# Reading a nanobody interface with RelE, change by change

The target is the addiction module toxin RelE from Mucilaginibacter.

Target sequence: MYRLVVLKSAAEDIKESAKWYEEQKEGLGKRFKSQVLHKLNNVQRNPLLYAVKFSEQFRFAQVDVFPFLIVFEIVGDEVRVNSVFHTSRNPSRF

Starting nanobody, numbered sequentially along the chain: QVQLVESGGGLVQAGDSLRLSCAASGRTFDIAEMGWFRQAPGKERERVASILLKTDRTDYADSVKGRFTISRDNAKRTLYLQMNTLKPEDTAVYYCAAKVGLDTVYWGQGTQVTVSS

The predicted pose of the binder on its target:
Amino acid sequence: MYRLVVLKSAAEDIKESAKWYEEQKEGLGKRFKSQVLHKLNNVQRNPLLYAVKFSEQFRFAQVDVFPFLIVFEIVGDEVRVNSVFHTSRNPSRF
Amino acid sequence: QVQLVESGGGLVQAGDSLRLSCAASGRTFDIAEMGWFRQAPGKERERVASILLKTDRTDYADSVKGRFTISRDNAKRTLYLQMNTLKPEDTAVYYCAAKVGLDTVYWGQGTQVTVSS
């Protein structure tokens, strides 16, 4: 079983997005965090189901219900979560 | 819709350097990851280097580590590949690619790099 490591950048992503959702509707931030956690548990159980398609390093998982992607990598026995970002309008600084 | 245009390819001698550029336009705010790929005649397209735009984490193919450097300029919406110590084995069409969302990848038309011995 892989060890799940949520890097600081990903933890901040989750916190910021959950705060924004909670400001929109009471309980929505909690629901967002719950869906992120659910997906992270699935990734931890079987990270190889999320194929590398672009790099040999970075893998992407879609958060259920919410338009967010989890970016992670496998390093040894660790699943390292790099970021959690919105799929439209503002995840890229290009 | 993302458009990618590569430039900077050409014919060089082994040991030379080249810098490739990839100008991105359109809906570039959705790009999660960018990279350079190459395809030599009769071979499958292979990843050369990639960069995760949110964190600047990079990944390189073993065959180019230490020789090639991927970088970017957000203000110019441009991706770069600095290729040093070029070898004849680096001869290929080089493609810029941008990953949007989970499965969508946009490709440029490619730029030819030819390294003669």

All structures and binding effects described here are computed predictions, not measurements.

## Around target Phe54 and Phe94

Round 1. Judged against the starting sequence, Met34→Ile + Ser50→Phe + Lys99→Leu + Val105→Met gives weaker predicted binding. Binder Met34 originally rests on the target's C-terminal Phe94, while the other three residues gather around target Phe54. Reshaping them together may crowd that ring, but the variant cannot be placed reliably enough to tell. The start remains the parent sequence.

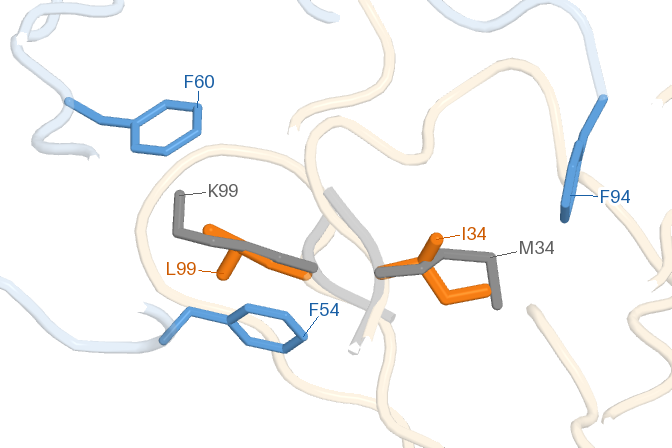
Lys99→Leu and Met34→Ile are overlaid on the earlier pose, with old side chains in gray, new ones in orange, and target Phe54, Phe60 and Phe94 in blue. In every panel, a dashed line is a polar contact in that particular model; the discussion ignores those that don't recur across predictions.

Round 2. With Thr58→Val + Ala98→Ile, the modelled interaction is undermined. Binder Thr58 in CDR2 only grazes target Gln57 and Phe58, and Ala98 in CDR3 hardly reaches target Phe54. These marginal contacts do not explain the loss, and the new pose is uncertain. Neither change is kept.

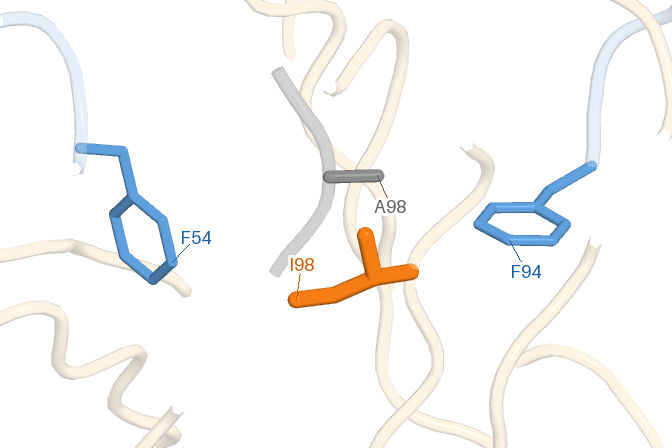
Ala98→Ile is shown with target Phe54 and Phe94.

Round 3. Following Met34→Val + Gly101→Glu, predicted binding is reduced, so the parent sequence stays. Valine has less reach than methionine toward target Phe94, and glutamate puts a charge where the binder's glycine brushed hydrophobic target Leu69. Either could hurt, though there is no dependable pose to check.

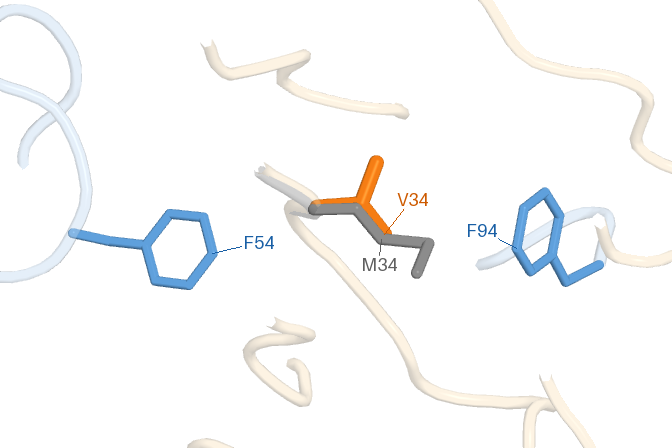
Met34→Val is overlaid on the earlier pose with target Phe54 and Phe94.

Round 4. Compared with the parent sequence, Glu33→Leu + Ser50→Asn leaves predicted binding about the same. Binder Leu33 keeps the glutamate's contacts with target Phe54, Phe58 and Phe60 but gives up its hydrogen bond to target Ser55. Binder position 50 shifts its contact from target Phe54 to Ser55. A nonpolar residue ought to suit those rings, so gains and losses may be cancelling. The pair is not carried forward.

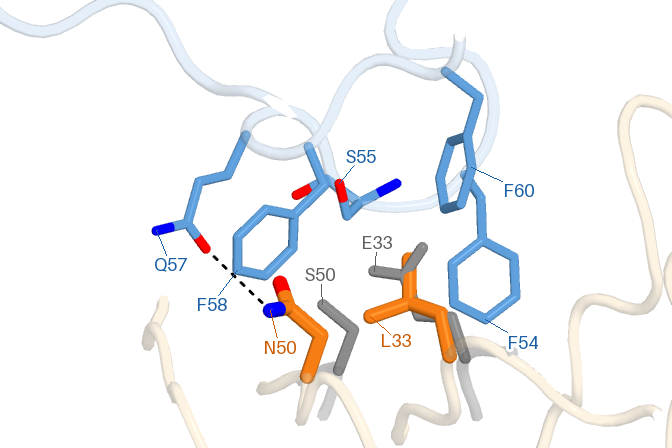
Glu33→Leu and Ser50→Asn are shown with target Phe54, Ser55, Phe58 and Phe60.

## CDR1 and the polar contacts

Round 5. Due to Phe29→Glu + Ala97→Ile, the predicted interaction is weakened. In the parent sequence, Phe29 lies against target Ser88 and Ala97 against target Phe54. A branched isoleucine might not fit where alanine does, but without a trustworthy pose that effect cannot be separated from the new charge in CDR1. Both changes are dropped.

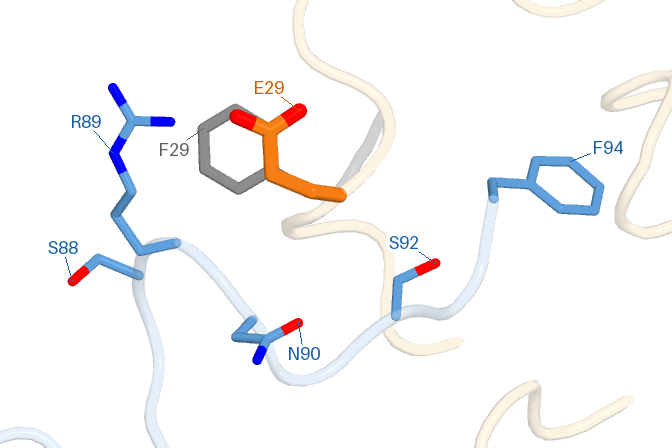
Phe29→Glu is overlaid on the earlier pose near target Ser88, Arg89 and Asn90.

Round 6. After Ile31→Asp + Asp103→Glu, computed binding falls, and the parent sequence stands. Binder Ile31 lightly touches target Phe94, and Asp103 forms a salt bridge with target Lys53. Aspartate is a poor chemical match for a phenyl ring, and the longer glutamate could misalign the bridge. Both ideas are conjecture, since the variant's placement is unresolved.

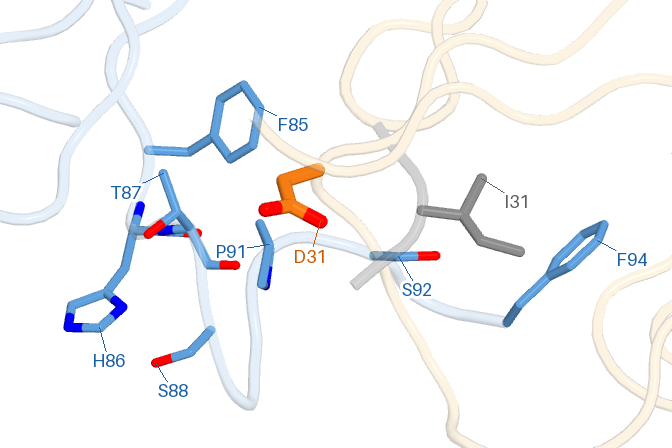
Ile31→Asp is overlaid on the earlier pose with target Phe85, Thr87 and Phe94.

Round 7. Relative to the parent sequence, Asp30→Pro + Gly35→Ala diminishes predicted binding and is discarded. Binder Asp30 only skims target Thr87 and Ser88, as Gly35 does target Phe54, so the contacts explain little. Adding proline and removing glycine both restrict the backbone and might distort CDR1, but no reliable complex emerges.

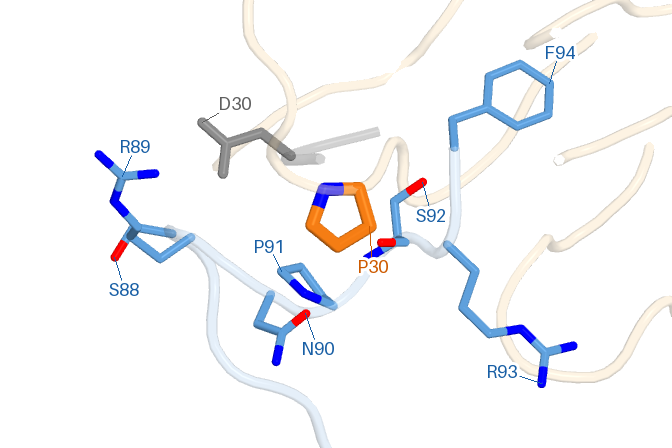
Asp30→Pro is overlaid on the earlier pose beside target Ser88 through Phe94.

Round 8. With Thr28→Ser + Glu33→Asn + Leu53→Phe + Ala98→His, the modelled interaction is undermined. The set touches two areas at once: binder Thr28 and Leu53 sit on target Phe94, while Glu33 and, faintly, Ala98 meet target Phe54. The new rings may be too bulky, although an uncertain pose leaves the cause open. None of the changes is kept.

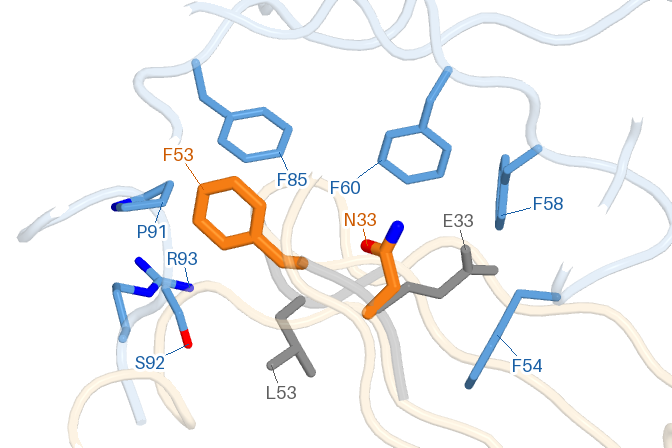
Leu53→Phe and Glu33→Asn are overlaid on the earlier pose with target Phe54, Phe58, Phe60 and Ser92.

Round 9. Following Asp59→Gln + Asp103→Tyr, predicted binding is reduced. Binder Asp59 had a hydrogen bond to the backbone of target Glu56 and leaned on target Gln57, while Asp103 paired with target Lys53. Tyrosine cannot form that salt bridge, which is a plausible cost, though the new contacts cannot be assigned. The starting sequence is still the parent.

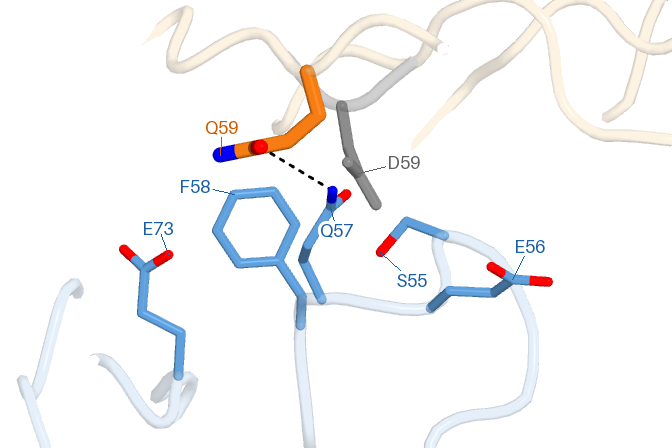
Asp59→Gln is shown with target Ser55, Glu56, Gln57 and Phe58.

## The target's tail and aromatic patch

Round 10. Judged against the parent sequence, Asp30→Ser + Leu53→Met improves predicted binding. Binder Ser30 stays peripheral, just brushing target Thr87. Met53 in CDR2 keeps the contact with target Phe94 and adds a backbone hydrogen bond to target Ser92. Nearby, binder Ile31 now settles on target Phe94, and binder Lys54 on target Pro91. Flexible, unbranched methionine may let the target's tail nestle closer, although neither change is tested alone. Both enter the parent sequence.

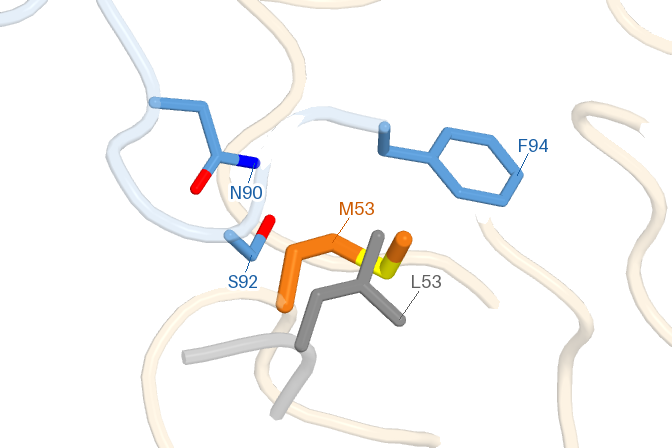
Leu53→Met is shown with target Asn90, Ser92 and Phe94.

Round 11. Due to Glu33→Ile + Lys99→Met, the predicted interaction is greatly reinforced. Both old side chains were charged, yet lay against target Phe54 and Phe60. Binder Ile33 in CDR1 and Met99 in CDR3 keep those contacts, and Met99 also reaches target Lys53. Binder Ser50 and Thr58 gain hydrogen bonds to target Phe54's backbone and Gln57 respectively, while binder Arg57 loses one to target Asn82.

The likely explanation is that nonpolar side chains cover these rings without the cost of stripping water from charges. The credit belongs to the pair: Leu33 in round 4 and Leu99 in round 1 brought no gain, but each came with other changes and left the opposite charge in place. This variant becomes the parent sequence.

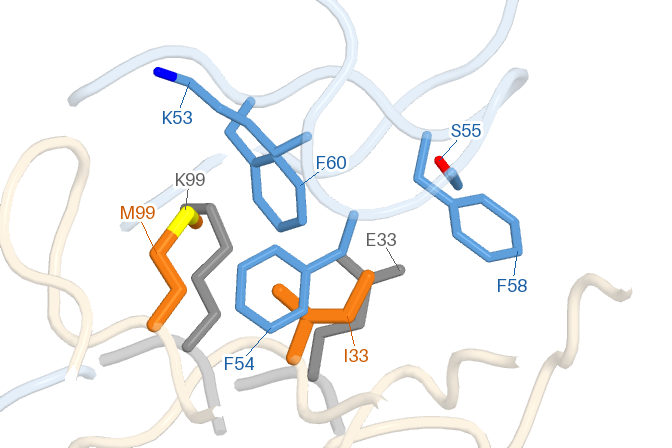
Glu33→Ile and Lys99→Met are shown with target Lys53, Phe54, Phe58 and Phe60.

## CDR2 and CDR3 around target Phe58 and Phe60

Round 12. After Phe29→Val + Ile31→Met + Leu52→Trp + Asp59→His, computed binding drops sharply, and the set is rejected. Binder Leu52 had fitted among target Phe58, Phe60 and Val71, where tryptophan may be too large. Histidine could also upset Asp59's hydrogen bond to target Gln57. In CDR1, Phe29 had met target Ser88, and Ile31 made only glancing contact. No credible pose is available to apportion the loss.

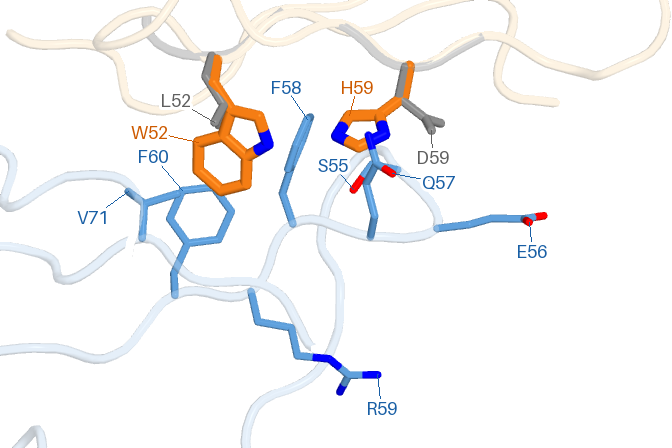
Leu52→Trp and Asp59→His are overlaid on the earlier pose with target Gln57, Phe58, Phe60 and Val71.

Round 13. Compared with the parent sequence, Asp59→Glu + Leu102→Trp gives weaker predicted binding. Binder Glu59 hydrogen-bonds to target Ser55 and the backbone of target Glu56 and Gln57, but brings its negative charge close to that of Glu56. Binder Trp102 lies on target Gln62, giving up leucine's packing against target Phe60 and Leu69 and its backbone hydrogen bond to target Lys53. Repulsion and lost hydrophobic contact probably outweigh the new hydrogen bonds. Neither change is kept.

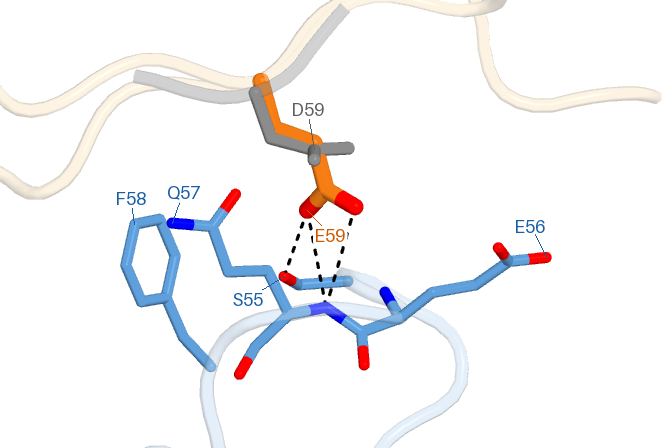
Asp59→Glu is shown with target Ser55, Glu56, Gln57 and Phe58.

Round 14. With Leu52→Phe + Val105→Lys, the modelled interaction is severely undermined. Binder Phe52 retains target Phe58 and Val71 and reaches Ser83 and Phe85, but leaves target Phe60. Binder Lys105 finds no stable partner where valine had touched target Phe54, and framework Arg47 loses that ring too. Poorer coverage of the aromatic patch seems to matter more than the extra neighbors of Phe52. The parent sequence stays.

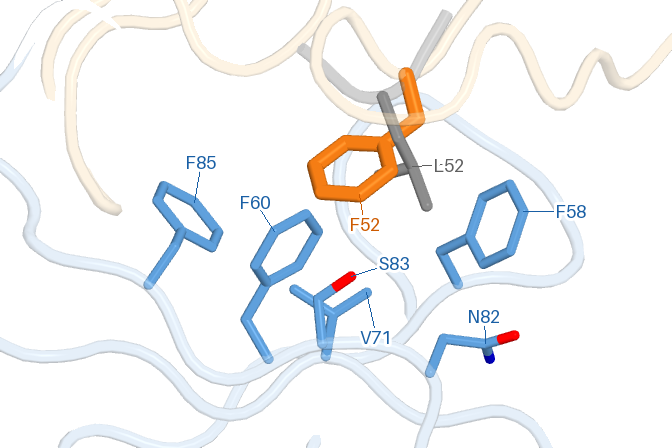
Leu52→Phe is shown with target Phe58, Phe60, Val71, Ser83 and Phe85.

Round 15. Following Gly35→Glu + Asp59→Asn + Gly101→Asn + Leu102→Met, predicted binding is greatly reduced. Glutamate adds bulk and charge where binder Gly35 just reached target Phe54, which makes it a reasonable suspect. However, the set also alters Asp59 beside target Gln57 and both CDR3 residues near target Leu69, and the resulting pose is too uncertain to interpret. All are dropped.

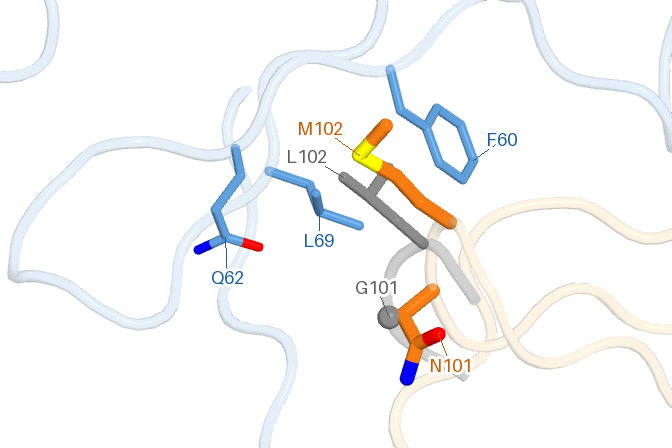
Leu102→Met and Gly101→Asn are shown with target Phe60, Gln62 and Leu69.

## CDR1 beside target Phe85

Round 16. Relative to the parent sequence, Ala32→Leu + Met53→Trp gives far weaker predicted binding and is discarded. Binder Leu32 extends alanine's contact with target Phe85 to target Phe60 and Leu69, although neighboring Ile33 loses Phe60. Binder Trp53 makes no lasting contact, and Thr28 also lets go of target Phe94. The loosened hold on the tail is the likelier cause, and it could mask any benefit at position 32.

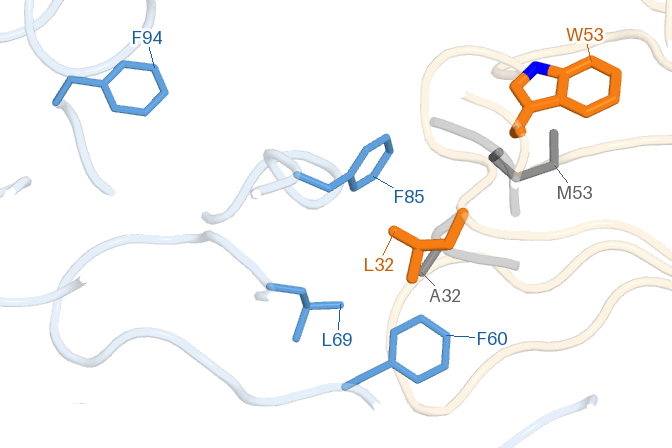
Ala32→Leu and Met53→Trp are shown with target Phe60, Leu69, Phe85 and Phe94.

Round 17. Due to Phe29→Ser + Ala32→Phe + Gly101→Ser + Val105→Ser, the predicted interaction is reinforced. Binder Phe32 spans target Phe60, Leu69 and Phe85 as Leu32 did, this time with Met53 in place. Binder Ser29 meets target Arg93 instead of Ser88, Ser105 still touches target Phe54, and Ser101 has no consistent partner. Binder Arg57 and Asp59 gain hydrogen bonds, while Thr28 loses one and Leu52 leaves target Val71. Filling a hydrophobic space with Phe32 is an appealing explanation, but it is not isolated from the serines. All four changes are kept.

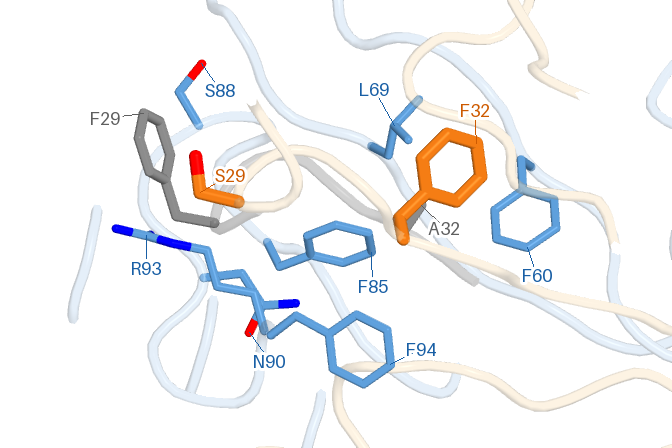
Phe29→Ser and Ala32→Phe are shown with target Phe60, Leu69, Phe85, Ser88 and Arg93.

## The interface as a whole

The best design combines the changes of rounds 10, 11 and 17. It is predicted to bind far better than the start, with a confidently modelled interface.

Final sequence: QVQLVESGGGLVQAGDSLRLSCAASGRTSSIFIMGWFRQAPGKERERVASILMKTDRTDYADSVKGRFTISRDNAKRTLYLQMNTLKPEDTAVYYCAAMVSLDTSYWGQGTQVTVSS

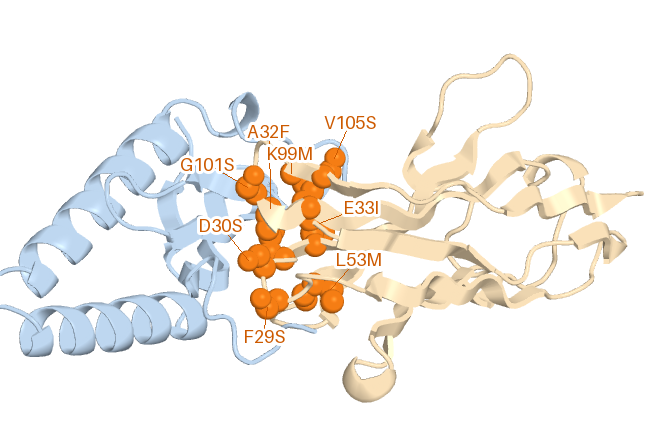
The final complex is shown with the target in pale blue, the binder in pale orange, and side chains that differ from the start as orange spheres.

Above all, the predictions favor nonpolar cover for the target surface formed by Phe54, Phe58, Phe60, Leu69 and Phe85. On the binder, that means Ile33 and Met99 together in place of charges, Phe32 reaching across to target Leu69, and leucines at 52 and 102, supported by Phe37 and Ala97. Target Phe94 offers a second anchor, held by flexible binder Met34 and Met53, along with Thr28 and nearby framework residues.

Around this core, the favored design keeps its polar partners. Binder Arg47, Lys54 and Arg57 form salt bridges with target Glu56, Asp13 and Glu73 respectively, and the short binder Asp59 hydrogen-bonds along the target loop from Ser55 to Gln57. Serine is tolerated at binder positions 29, 101 and 105.

Because changes always come in groups, the warnings for individual positions are inferences. The predictions disfavor variants with aromatic rings at binder positions 52 or 53, branched replacements for Met34, substitutes for Asp59, Leu102 or Asp103, anything larger than Gly35, or a new charge beside the target's hydrophobic surface.